Ranking variants of a nanobody against a Thermosipho cupin

The target is a cupin from Thermosipho: MNNKYSYRNNKPVLDKEGIIGTRFFENKKIQIVHISIAPFYELKAHRSDVDALLYVLSGTVEVEIGNEVLKLEKDELVEFPKDVLHSVKNIGEKEAKVLVMKILG

The starting nanobody, numbered sequentially along its chain, is: ELQLVESGGGLVQAGGSLTVSCAASGFTLSSYITHWSRQAPGKERELVATITKSGKTRYADTVKGRFTISRDNAKNTLYLQMNSLKPEDTAMYYCARLRIGPNADTYWGQGTQVTVSG

Structure prediction before any mutation:
């Protein structure tokens, strides 16, 4: 059984100018998406029907969660509670990379 | 051979205008996200403006309404028109080519100095 997963070998599920999102792992319990964000670009505010975690792999992002605004850098993590509006903006001068991990079960 | 060559920097009085240029060779500017960044003495480099493959632009809050990024595809040249210049705009201005995703990189020019006096 293949036990190695890489976003580099998967077709993006989101591919817009400035943002590339690639789902590269999913089972009944968790979905993991790698997201590349260009400087000044953002994942616009939206709600998720499941809880999620955002982990910063590189770069610096500004995250809005409900009424809170947080700055996150490499190796920092934040929770996106179910049904709470959130957004992610690259505030650095280089590509930002984040993992979004949706908790399905 | 990839090259990004900035030019057009210089000394300008506060309130004045200046355009800096970035000539690209070895690649087509419109095939990439490109941007201008700047670095003042003793400070970290900061993003100023970006332009996408399709020409969509974004700006730092500190320059909105005063600066305009543009691209001439026929000349393969990126521009930054700077109006209403302030002493705090004094910096080395760099153009850059950006790739995101699996083959991400940033390729930088050498910079052009803009000095705003008064």

All structures and binding effects described here are computed predictions, and none has been measured.

Trial 1 changes the binder's Thr52 to Ile in CDR2 and Ile100 to Tyr in CDR3. Thr52 hydrogen bonds to target Glu17 and touches Tyr41, while Ile100 lies against target Gly18, Ile19, Ile20, Ser36, Ala38 and Glu95. The variant shows greatly reduced predicted binding, so the start remains the running best. There is no reliable bound structure, and the two changes cannot be separated here.

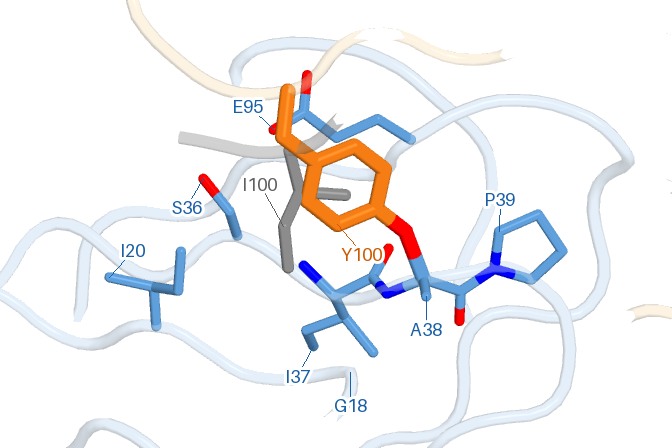
Ile100 to Tyr near target Gly18, Ile20, Ser36 and Glu95, with the old side chain gray, the new one orange and target residues blue. In every panel, a dashed line is a polar contact in that particular model; the text counts only contacts that most of the models share.

Trial 2 changes Thr52 to Ser, at the position facing target Glu17 and Tyr41. The predicted effect on binding is favorable, and this becomes the running best. Ser52 only grazes those residues, but binder Ile33 now reaches both. Binder Lys53 gains a backbone hydrogen bond to target Glu17, while binder Ser54 loses its bonds there. Removing a methyl group may let the neighboring loops settle more comfortably.

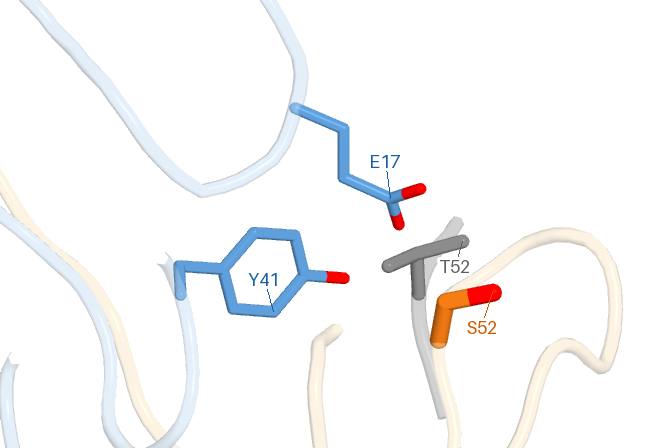
Thr52 to Ser beside target Glu17 and Tyr41.

Trial 3 changes Ile100 to Tyr alone, within the target patch formed by Gly18, Ile19, Ile20, Ser36, Ala38 and Glu95. The modelled interface is worse than that of the running best. Tyr100 hydrogen bonds to the backbone of target Gly18 but gives up Ile19, Ser36 and Ala38. A compact, branched side chain probably fits this patch better than a long, flat one.

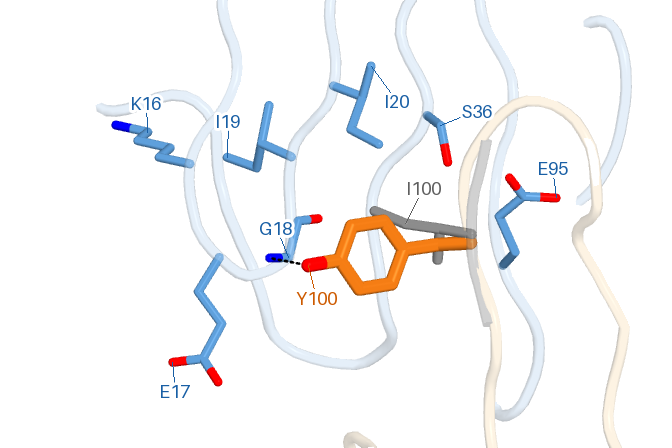
Ile100 to Tyr among target Gly18, Ile19, Ile20, Ser36 and Glu95.

Trial 4 changes Gly101 to Phe and Ala104 to Asp, both in CDR3. Gly101 makes a backbone hydrogen bond to target Glu95, which Ala104 just brushes. With both applied, binding is expected to be sharply reduced. The binder cannot be placed with confidence. The ring may crowd the loop, and the aspartate may repel Glu95, but neither effect is isolated.

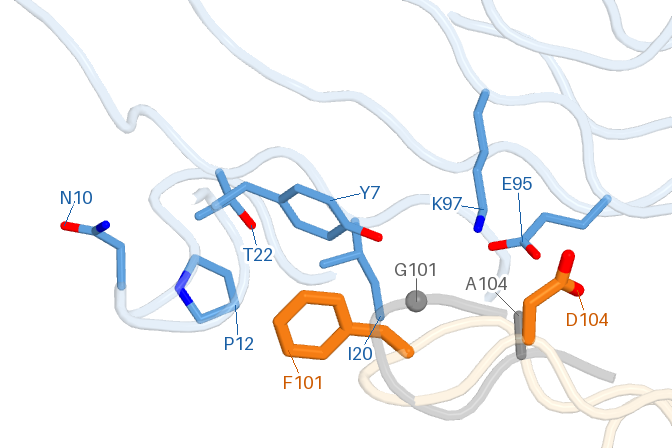
Gly101 to Phe and Ala104 to Asp near target Pro12, Ile20, Glu95 and Lys97.

Trial 5 changes Ala104 to Arg, replacing that light contact with target Glu95. Predicted binding drops. Arg104 forms a salt bridge with Glu95, but it also sits close to target Arg8 and Lys97. Repulsion from these positive neighbors plausibly outweighs the new pairing, which is why a charge has to be judged against its whole surroundings.

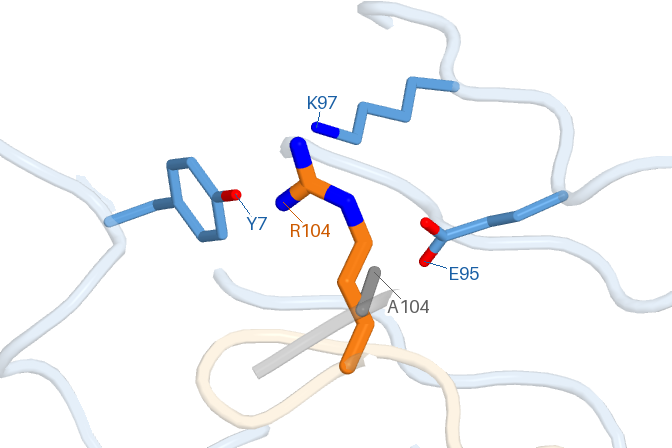
Ala104 to Arg with target Tyr7, Glu95 and Lys97.

Trial 6 changes Ser52 to Thr and Arg58 to Ser in CDR2. Ser52 skims target Glu17 and Tyr41, while Arg58 rests on target Phe40 and Tyr41 and hydrogen bonds to the latter. Binding suffers in the prediction. Thr52 touches Tyr41, Ser58 keeps only Phe40, and binder Ile33 and His35 lose contacts. Trial 2 already favors serine over threonine at 52, so the cost of shortening Arg58 is unclear.

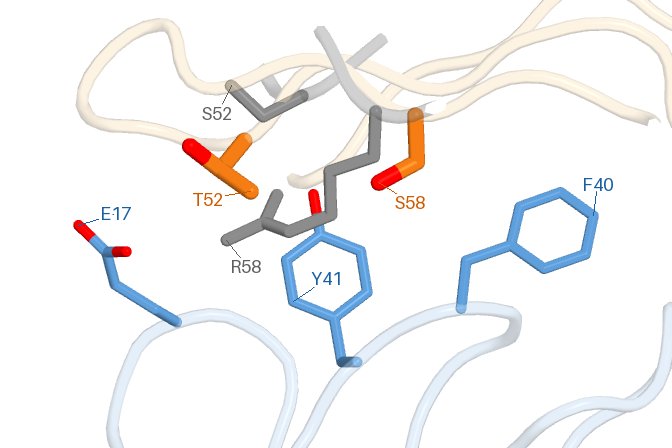
Ser52 to Thr and Arg58 to Ser with target Glu17, Phe40 and Tyr41.

Trial 7 changes Gly101 to Trp, at the residue whose backbone bonds to target Glu95. This variant shows much weaker computed binding. No dependable complex emerges, but the loss belongs to a single change. The loop probably needs either glycine's small size or the backbone angles it allows.

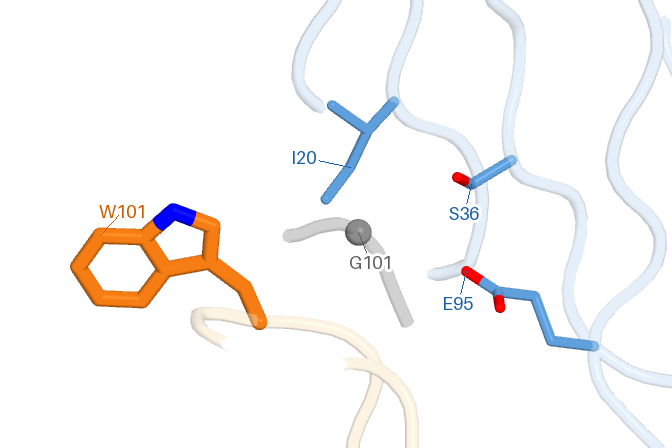
Gly101 to Trp, laid onto the earlier design's pose, near target Ile20, Ser36 and Glu95.

Trial 8 changes Arg58 to Gly and, in CDR3, Leu98 to Asp. Arg58 covers target Phe40 and Tyr41, and Leu98 meets target Ala38 and Pro39. The predicted effect is strongly unfavorable. The bound arrangement is uncertain, though either stripping a side chain from the aromatic pair or putting a charge against a nonpolar patch could be costly.

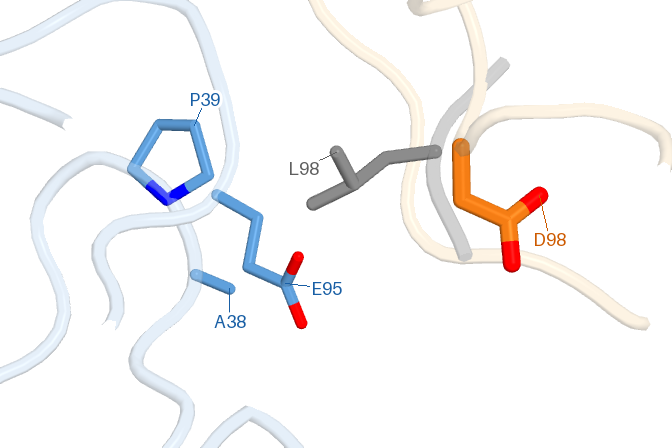
Leu98 to Asp, superimposed on the earlier design's pose, near target Ala38, Pro39 and Glu95.

Trial 9 changes Ile33 to Phe in CDR1 and Leu98 to Val. Ile33 touches target Glu17 and Tyr41, and Leu98 touches target Ala38 and Pro39. The modelled interface is better than that of the running best, and both changes carry forward. Phe33 spans target Ala38, Pro39 and Tyr41, Val98 keeps Pro39, and binder Ser54 regains its hydrogen bonds to target Glu17. The larger ring may fill space that the smaller valine frees, although neither change can be credited alone.

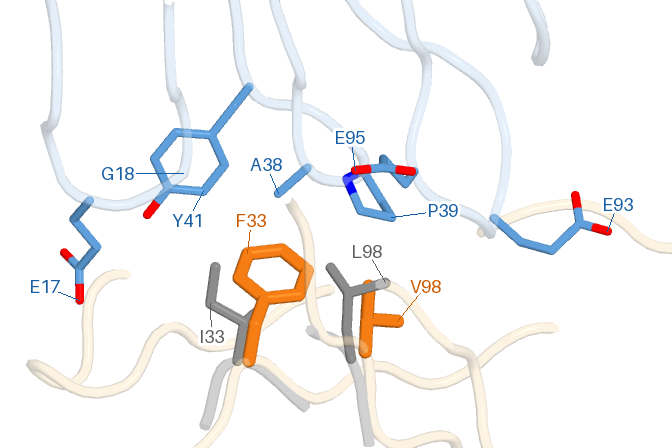
Ile33 to Phe and Leu98 to Val around target Glu17, Ala38, Pro39 and Tyr41.

Trial 10 changes Ser52 to Thr in this new setting, where the serine touches and hydrogen bonds to target Glu17. With threonine in place, binding is expected to be reduced. Thr52 keeps the bond and adds contact with target Tyr41, so no lost interaction explains the result. Its extra methyl may be crowding the site.

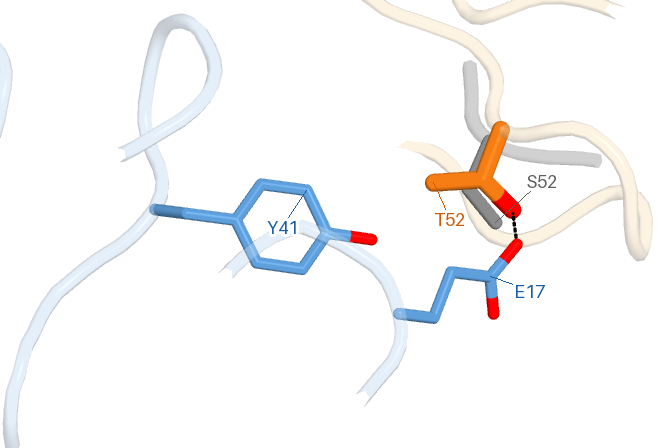
Ser52 to Thr next to target Glu17 and Tyr41.

Trial 11 changes Lys53 to Pro in CDR2, where the lysine makes a backbone hydrogen bond to target Glu17. Predicted binding rises, and Pro53 joins the running best. The proline loses that bond and hardly meets Glu17, while binder Phe33 trades target Pro39 for Glu17 and Gly18. Proline restricts the backbone, so it may hold CDR2 in a suitable shape, though the contacts alone do not establish this.

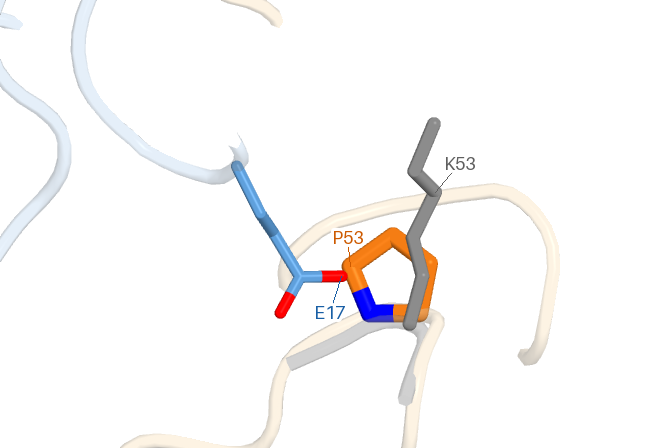
Lys53 to Pro beside target Glu17.

Trial 12 changes Lys56 to Gly in CDR2 and Gly101 to Tyr. Lys56 lightly contacts target Glu17 and Tyr41, and Gly101 has its backbone bond to target Glu95. Computed binding suffers badly. Gly56 only brushes Tyr41, while Tyr101 lies against target Pro12 and Ile20 and no longer bonds to Glu95. Given trial 7, bulk at 101 is the likelier cause, but Gly56 could contribute.

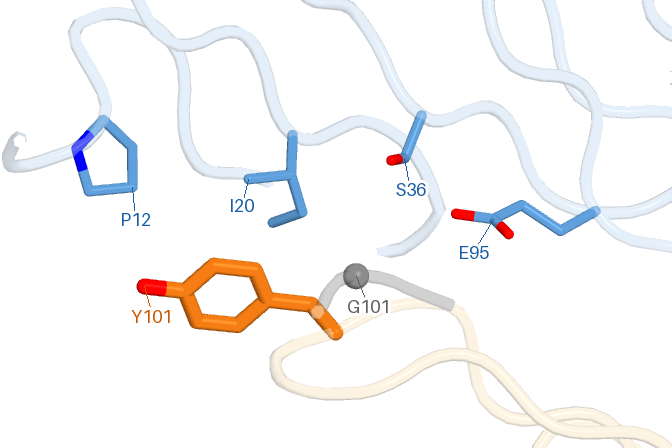
Gly101 to Tyr with target Pro12, Ile20, Ser36 and Glu95.

Trial 13 changes Ser52 to Thr with Pro53 now next door and the serine still bonded to target Glu17. The variant shows reduced predicted binding. Again threonine retains the bond and adds contact with target Tyr41. The same preference across several backgrounds suggests that there is little room for its methyl branch.

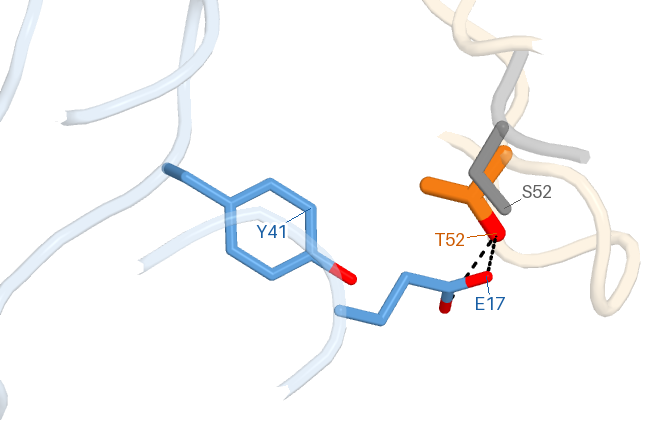
Ser52 to Thr facing target Glu17 and Tyr41.

Trial 14 changes Ser54 to Ile in CDR2. The serine hydrogen bonds to target Glu17 through both backbone and side chain. The computed effect on binding is unfavorable. Ile54 preserves the backbone bond and touches Glu17, but it has no hydroxyl, and a hydrocarbon is probably a poor replacement beside a carboxylate.

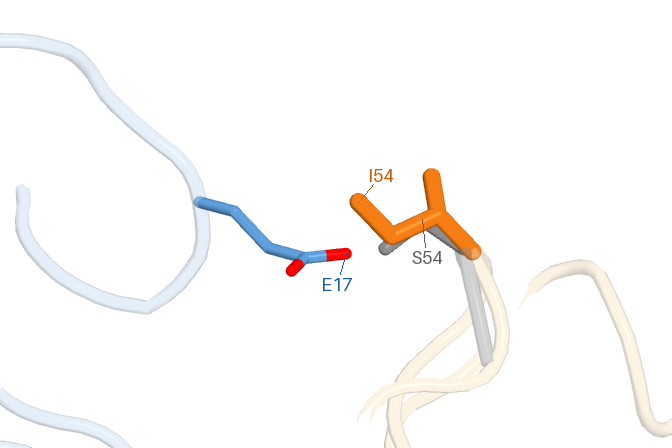
Ser54 to Ile beside target Glu17.

Trial 15 changes Lys56 to Gly and Val98 to Asp. Lys56 sits at the fringe of target Glu17 and Tyr41, while Val98 rests on target Pro39. The predicted interface is far worse than that of the running best, and no trustworthy structure results. Asp98 also appears in trial 8, which suggests that charge is poorly tolerated there. However, Gly56 also appears in trial 12, and neither is tested alone.

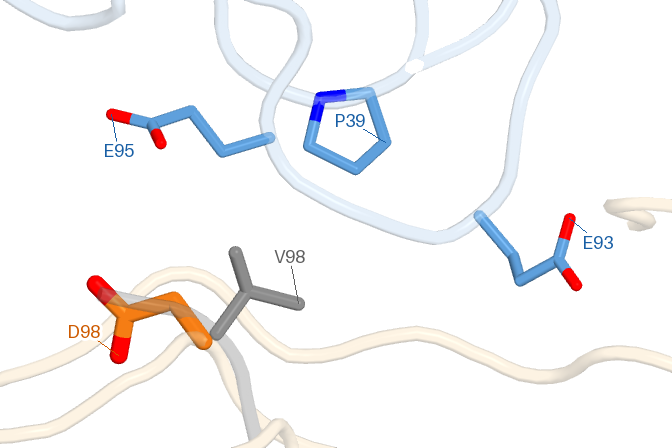
Val98 to Asp, overlaid on the earlier design's pose, near target Pro39, Glu93 and Glu95.

Trial 16 changes Arg58 to Met. The arginine lies across target Phe40 and Tyr41 and hydrogen bonds to Tyr41. With methionine there, binding is expected to be roughly maintained, and the running best keeps Arg58. Met58 contacts both aromatic residues without the hydrogen bond, suggesting that a long side chain matters more here than charge.

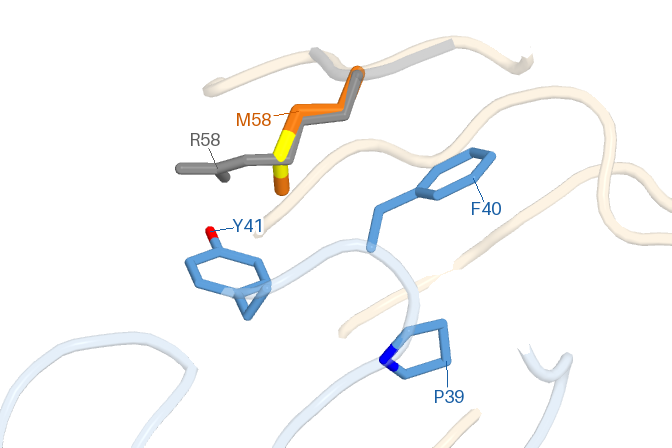
Arg58 to Met with target Pro39, Phe40 and Tyr41.

The best design overall comes from trial 11 and carries Ile33 to Phe, Thr52 to Ser, Lys53 to Pro and Leu98 to Val. Its interface is confidently modelled, and its predicted binding is far better than that of the start.

Its sequence is: ELQLVESGGGLVQAGGSLTVSCAASGFTLSSYFTHWSRQAPGKERELVATISPSGKTRYADTVKGRFTISRDNAKNTLYLQMNSLKPEDTAMYYCARVRIGPNADTYWGQGTQVTVSG

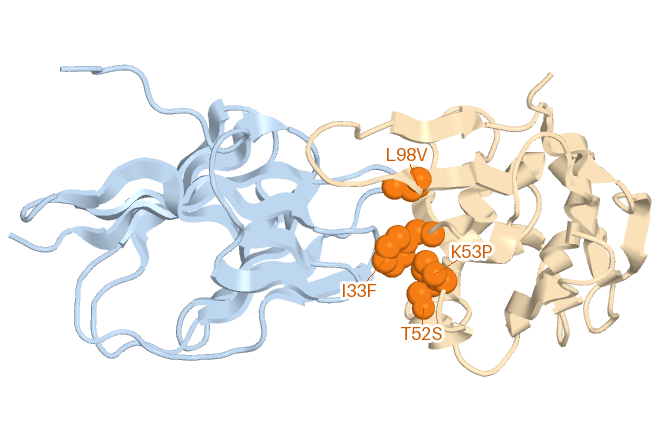
The whole final complex, with the target pale blue, the binder pale orange and side chains that differ from the start as orange spheres.

For this target, the predictions favor small hydrogen bond donors around its Glu17: serines at binder positions 52 and 54, with proline between them. The target stretch from Ala38 to Tyr41 suits nonpolar contact, supplied by the binder's Phe33 and Val98 as a pair and by a long Arg or Met at 58. In CDR3, they favor Ile100 against target Ile20, Ser36 and Ala38, and Gly101 with its backbone bond to target Glu95. Binder His35, Leu47 and Trp108 also meet target Glu93, but those positions are untested.

The predictions argue against threonine at binder position 52, isoleucine at 54, tyrosine at 100, aromatic rings at 101 and arginine at 104. Aspartate at 98 or 104 also looks risky, although that evidence comes only from paired changes.